Client: The target is a HepT-like domain-containing protein from Desulfuromonadia: MTAKNIDPTERILSELVELSVLVARVEQGWTKASKSQDDFFLDSVALNLHGFYSGFERIFERISSLIDENIPEGANWHQELLNKMTLEIPGKRPAVISEDLKKNFEMYRGFRHVVRNVYTYHMKPEKIEPLVKKLPSVFTTAEKEIQAFVDFMKNRADETG

The starting design is this minibinder: DLEDTLEILIGHIEQLLKVIDEDDDGDPEDKELILKILRKLLKAAKKVYKIYMKNPNDPKVRKKARKAIRKLIKTIRKEMKEFFEKNQ

Co-folded model of the target and the binder:
Amino acid sequence: MTAKNIDPTERILSELVELSVLVARVEQGWTKASKSQDDFFLDSVALNLHGFYSGFERIFERISSLIDENIPEGANWHQELLNKMTLEIPGKRPAVISEDLKKNFEMYRGFRHVVRNVYTYHMKPEKIEPLVKKLPSVFTTAEKEIQAFVDFMKNRADETG
Amino acid sequence: DLEDTLEILIGHIEQLLKVIDEDDDGDPEDKELILKILRKLLKAAKKVYKIYMKNPNDPKVRKKARKAIRKLIKTIRKEMKEFFEKNQ
Repeated sequence: MTAKNIDPTERILSELVELSVLVARVEQGWTKASKSQDDFFLDSVALNLHGFYSGFERIFERISSLIDENIPEGANWHQELLNKMTLEIPGKRPAVISEDLKKNFEMYRGFRHVVRNVYTYHMKPEKIEPLVKKLPSVFTTAEKEIQAFVDFMKNRADETG
Repeated sequence: DLEDTLEILIGHIEQLLKVIDEDDDGDPEDKELILKILRKLLKAAKKVYKIYMKNPNDPKVRKKARKAIRKLIKTIRKEMKEFFEKNQ
């Protein structure tokens, strides 16, 4: 693993840009799914909803590795990682996200097994629609809170430099 | 319309590549094989997109694009279903 050109704040901001594209793709796919009898568009929406949470989880892994200097391990590591993002770590960092945002992310995290089910079961639109409807507001909130945390990261680097 | 469908298809394959690449659960040989297949399908989808965009109003081009899209979707479904059923 090279350390060249790896600015953690730039990688986080780049992930947010990629997530914004993914959110737009969900909207486009949902519109086509409602007009089509082909399950592909619904499958695409479901896969991208999984990707939405996975993208934020990668951001949290970076924060945990770089600032907390550990990454949760074991069977429950996904939940442990999300849980600790709402906690201040004295002397290291404030909370990364609010409790309200964590609650919303739990809805998407609970969807994480969807990839296997997309290709072995029919996805039901009624199980997907609530996630699609909330997605823009959840992303807007997440973007705001993560950008505020990026400001903390930049100030931390300045103090140590 | 077909431009949007092709963009969704390309994005879908790209997302599958990410999911499989990050998955540590399955047989490594099966993982490598499905990644190779998905990369070939991505290349094919991008080629269909490129050809379509050269002449998007040509009825013959549109017909070929629709046929290619249906074949790609069918192949993705078959390969991914087999992969997930084998690696359960």

How does it sit?

Consultant: Binder helices 1 and 3 lie against a helical face of the target. The binder's Ile8, Leu9 and Ile73 gather around target Phe40, while its Leu16, Ile76, Met80 and Phe84 meet target Tyr119. Binder His12 reaches both. All structures and binding effects here are computed by a model, not measured.

Client: What does the mutant Glu14Gln do? Binder Glu14 has no steady partner on the target.

Consultant: Predicted binding is unchanged. Glutamine finds no partner either, so this charge probably matters little. The start remains the incumbent, the design each mutant is built from and compared with.

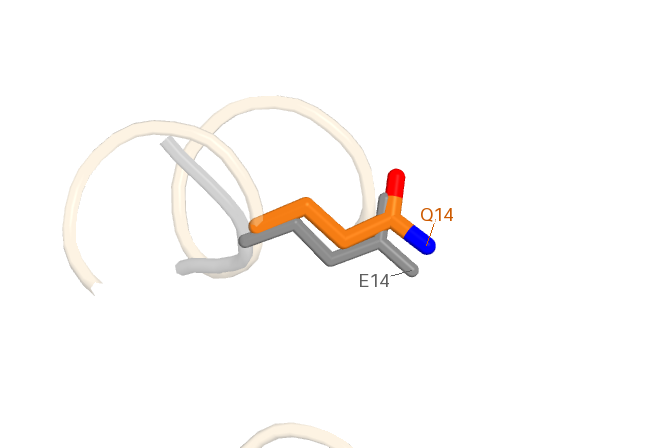
Glu14Gln, with no target residue close enough to draw; close-ups show old side chains gray, new ones orange and target residues blue. Each close-up shows one of several predicted models, with close polar atoms joined by dashes; the discussion ignores those that don't recur across predictions.

Client: And Leu9Phe with Glu22Arg? Leu9 touches target Phe40, and Glu22 forms a salt bridge with target Arg58.

Consultant: The pair is expected to hurt. Phe9 still meets Phe40, but binder Ile8 loses it, and Arg22 puts a positive charge against Arg58. Repulsion is a plausible cause, though either edit could contribute.

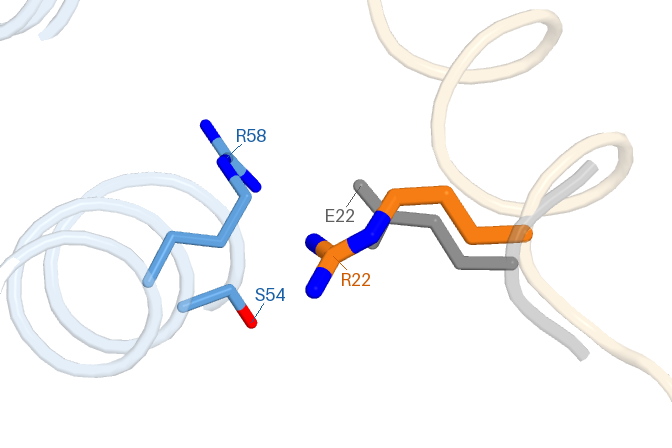
Glu22Arg beside target Ser54 and Arg58.

Client: What about Met80Ser, where the methionine rests on target Tyr119?

Consultant: The model sees no real difference. Serine still touches Tyr119, suggesting that a long side chain is unnecessary here.

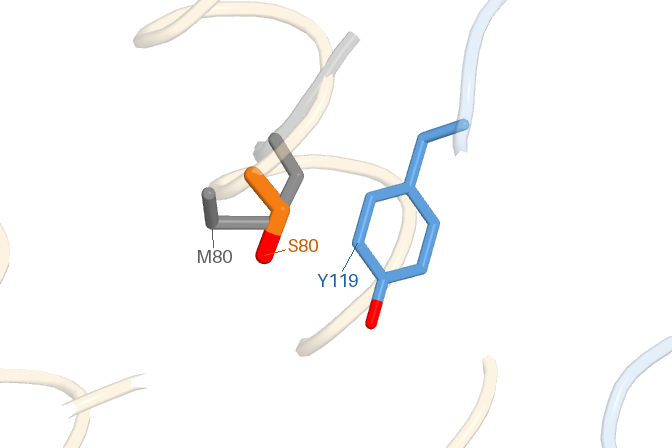
Met80Ser beside target Tyr119.

Client: Suppose Met80Lys comes with Phe84Tyr. Both original residues touch target Tyr119, and Phe84 also meets target Val115 and Arg116.

Consultant: Predicted binding holds level. Lys80 only grazes target Val115 and Thr120, while Tyr84 keeps Val115 and Arg116. Several contacts with Tyr119 disappear, but gains elsewhere, including a salt bridge from binder Glu14 to target Arg25, may compensate.

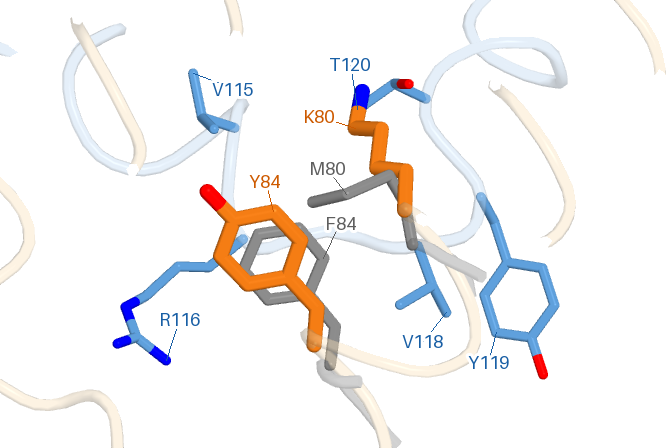
Phe84Tyr and Met80Lys near target Val115, Arg116, Val118, Tyr119 and Thr120.

Client: How about Leu9Phe with Gly11Arg? Leu9 sits against target Phe40, and Gly11 just brushes target Arg25.

Consultant: This mutant is less likely to bind, by the model. Phe9 retains Phe40, and Arg11 presses against Arg25. Like charges may be responsible, but both mutants carrying Phe9 lose ground, so it is also a suspect.

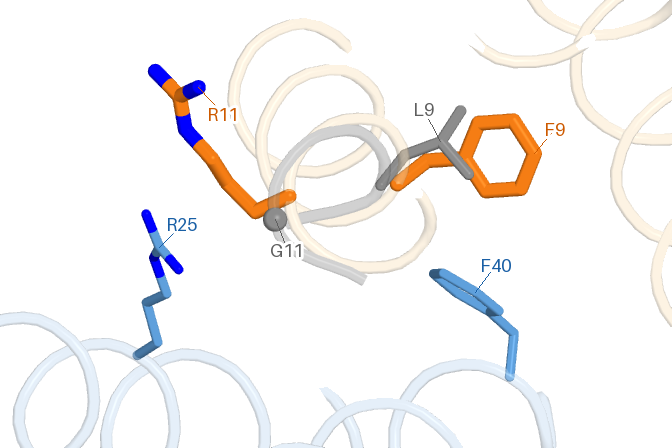
Leu9Phe and Gly11Arg with target Arg25 and Phe40.

Client: What if Phe84Leu replaces the ring lying on target Val115, Arg116 and Tyr119?

Consultant: Predicted binding stays about the same. Leucine keeps those neighbors and adds target Thr120, so nonpolar bulk seems sufficient without a ring.

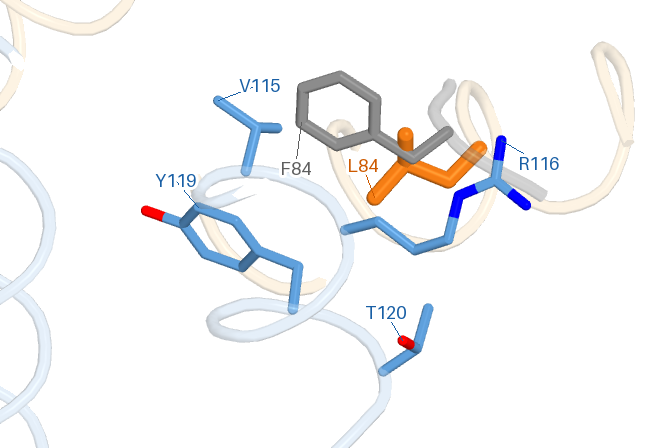
Phe84Leu among target Val115, Arg116, Tyr119 and Thr120.

Client: And Leu9Gln with Asp25Pro? Leu9 contacts target Phe40; Asp25, in a binder loop, has no lasting target contact.

Consultant: Predicted binding is reduced. Gln9 still reaches Phe40, and Pro25 gains no partner. A polar amide may suit the ring poorly, or proline may strain the loop; the contacts don't decide it.

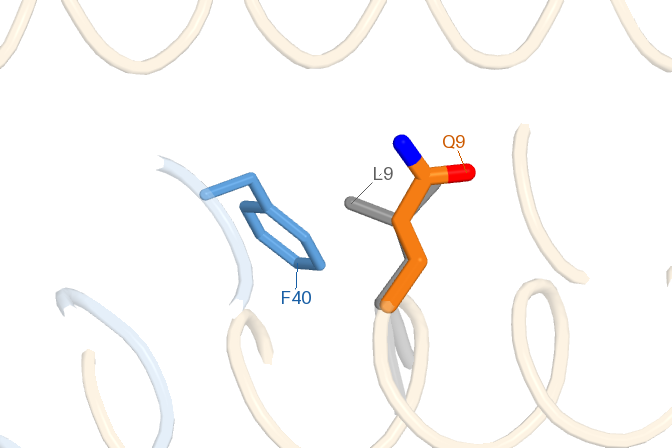
Leu9Gln beside target Phe40.

Client: What happens with Ile76Phe, where isoleucine leans on target Tyr119?

Consultant: That edit is expected to hurt. Phe76 touches both Tyr119 and target Phe40, so lost contact is no explanation. The larger ring may crowd the space between them.

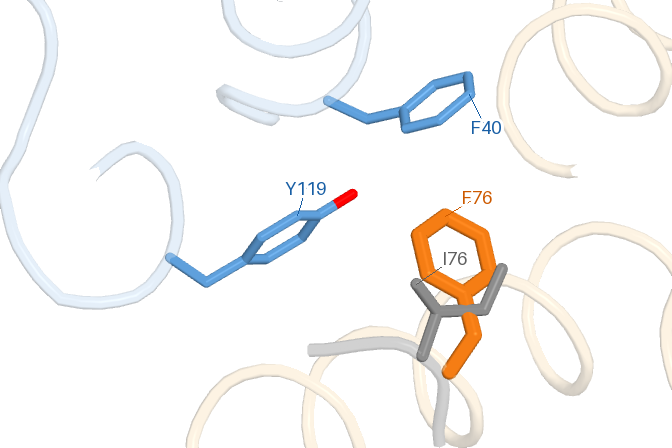
Ile76Phe with target Phe40 and Tyr119.

Client: Consider Met80Arg with Phe84Asn. Met80 meets target Tyr119, and Phe84 covers target Val115, Arg116 and Tyr119.

Consultant: By the model, binding becomes less likely. Arg80 keeps Tyr119, but Asn84 only skims it and leaves the other partners. Since position 80 tolerates serine and lysine, lost packing at 84 is the likelier cause.

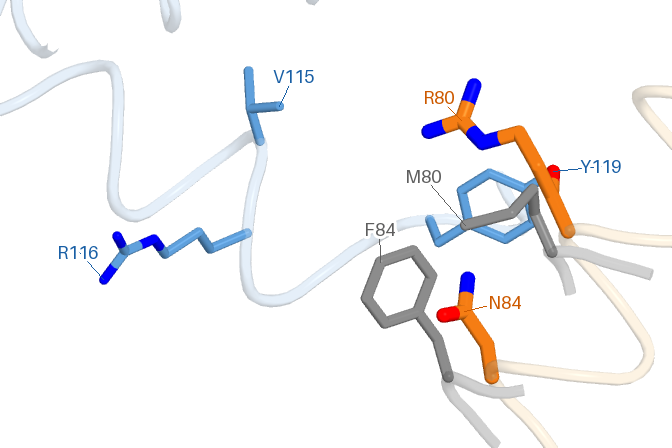
Phe84Asn and Met80Arg near target Val115, Arg116 and Tyr119.

Client: And Lys81Met with Phe84Asp? Lys81 grazes target Tyr119, while Phe84 occupies that same target patch.

Consultant: Predicted binding is sharply reduced. Met81 remains marginal, and Asp84 keeps only Val115, forming no salt bridge with Arg116. A short, charged side chain probably covers this patch badly, although the edits aren't separated.

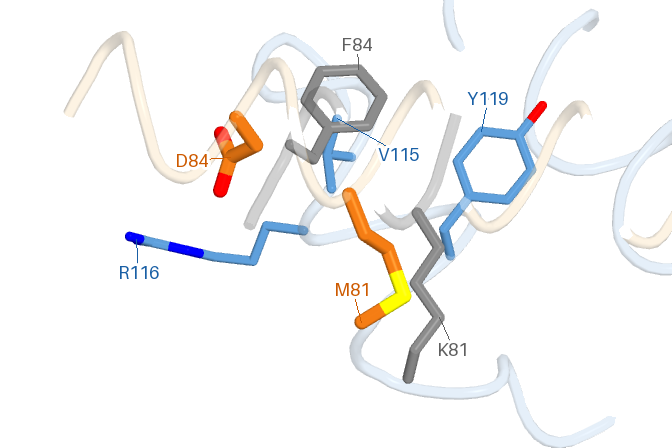
Phe84Asp and Lys81Met near target Val115, Arg116 and Tyr119.

Client: What about Gln15Val, where glutamine lies against target Leu47?

Consultant: Predicted binding is improved, and this mutant becomes the incumbent. Valine keeps the Leu47 contact, and a compact hydrocarbon probably suits leucine better than an amide does. Binder Val19 also gains target His50, but that happens in unimproved mutants too.

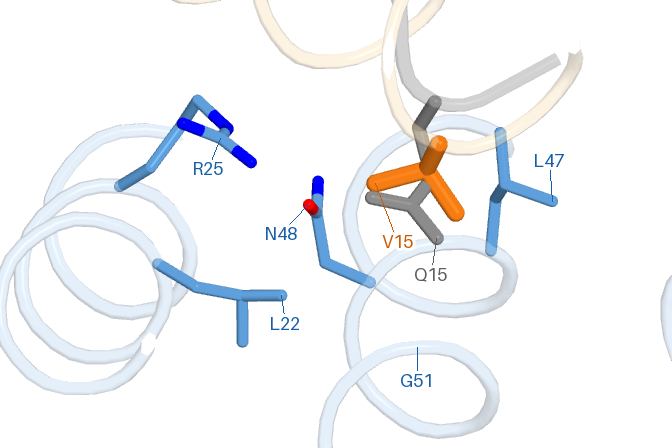
Gln15Val among target Leu22, Arg25, Leu47, Asn48 and Gly51.

Client: With Val15 in place, what does Phe84Tyr do? Phe84 touches target Val115, Arg116 and Tyr119, and its backbone hydrogen-bonds to Arg116.

Consultant: It leaves predicted binding unchanged. Tyrosine preserves all of that, and its hydroxyl appears to add nothing.

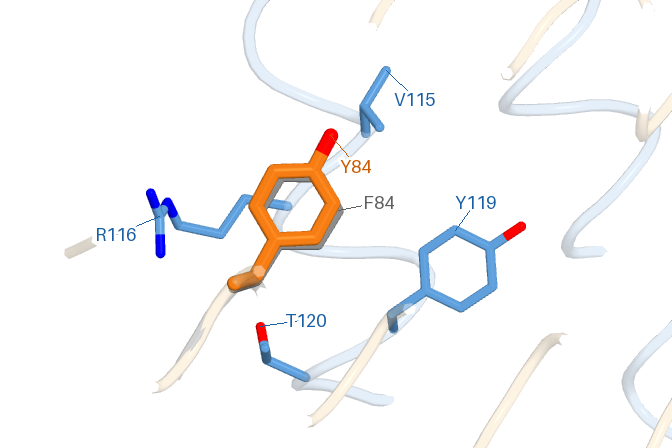
Phe84Tyr among target Val115, Arg116, Tyr119 and Thr120.

Client: How about Arg77Tyr with Lys86Arg? Arg77 forms salt bridges with target Asp38 and Asp43 and touches target Phe40; Lys86 has no steady partner.

Consultant: Together they are expected to help, and both join Val15 in the incumbent. Tyr77 gives up the salt bridges but hydrogen-bonds to Asp43 and nestles against it and target Tyr119. Binder His12 gains a hydrogen bond to target Ser44 and packing with Tyr119. Arg86 stays unpartnered, so the tyrosine's fit is the likelier reason, though it isn't isolated.

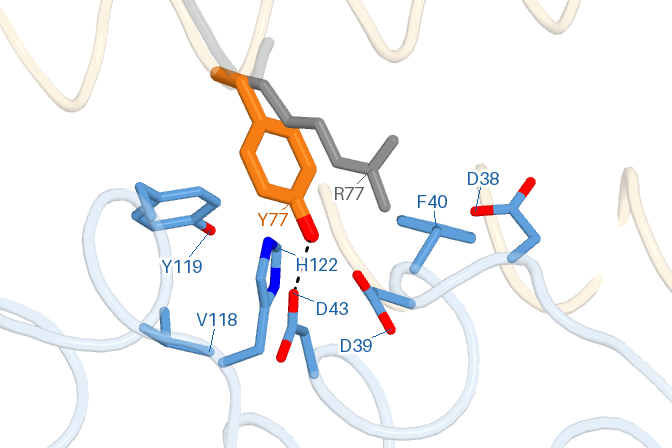
Arg77Tyr near target Asp38, Asp39, Phe40, Asp43, Val118, Tyr119 and His122.

Client: And Glu22Asp? Glu22 now lies along target Arg58 as well as forming the salt bridge.

Consultant: Predicted binding is much the same. Aspartate loses the packing but keeps the bridge, suggesting that charge matters more than length.

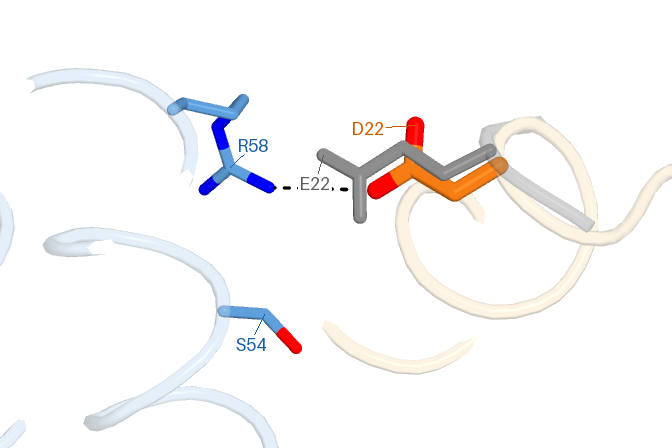
Glu22Asp beside target Ser54 and Arg58.

Client: What of Tyr77Leu? The tyrosine hydrogen-bonds to target Asp43 and rests against it and target Tyr119.

Consultant: The model makes this mutant less likely to bind. Leucine keeps only Tyr119, and binder His12 and Ile76 lose their packing against that ring. Tyrosine seems to supply both a hydrogen bond and support for its neighbors.

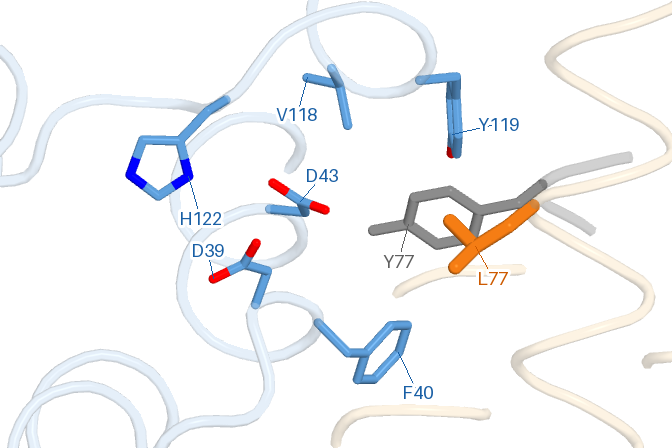
Tyr77Leu near target Asp39, Phe40, Asp43, Val118, Tyr119 and His122.

Client: And Asp25Glu? In the incumbent, Asp25 forms a salt bridge with target Arg116.

Consultant: Predicted binding is unaffected. Glu25 holds no steady contact, so that loop bridge probably contributes little.

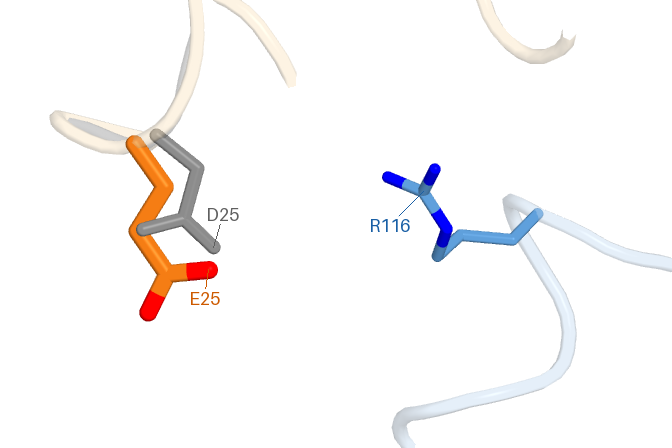
Asp25Glu near target Arg116.

Client: Which design comes out best?

Consultant: The incumbent carrying Gln15Val, Arg77Tyr and Lys86Arg. Its predicted binding is greatly improved over the start, and the model is confident of its interface: DLEDTLEILIGHIEVLLKVIDEDDDGDPEDKELILKILRKLLKAAKKVYKIYMKNPNDPKVRKKARKAIRKLIKTIYKEMKEFFERNQ

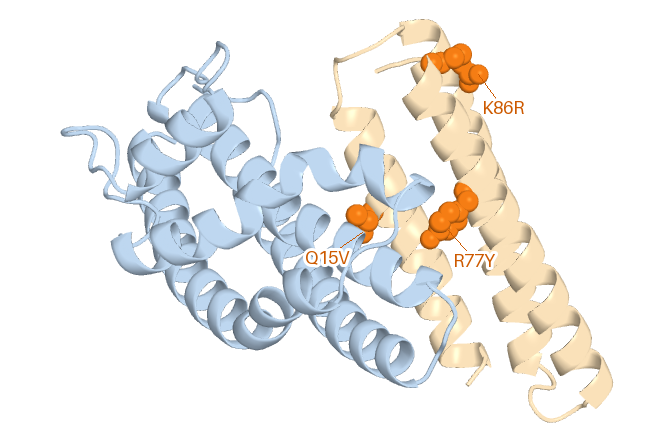
The final complex, with the target pale blue, the binder pale orange and side chains that differ from the start as orange spheres.

Client: So what does this target want from a binder?

Consultant: The predictions favor close nonpolar packing around target Phe40, Leu47 and Tyr119. Binder Ile8, Leu9, Leu16, Ile73 and Ile76 supply it, with His12 hydrogen-bonding to target Ser44 and Tyr119, though of these only positions 9 and 76 are varied. On the binder, they favor valine at 15, tyrosine at 77 to link target Asp43 and Tyr119, and phenylalanine, tyrosine or leucine at 84. Either acid serves at 22, opposite target Arg58, while 14 and 80 look forgiving.

They disfavor phenylalanine at 76 and leucine at 77. Less certainly, because these edits come in pairs, they argue against short polar residues at 84, replacing Leu9, proline at 25, and arginines at 11 or 22 that face the target's own.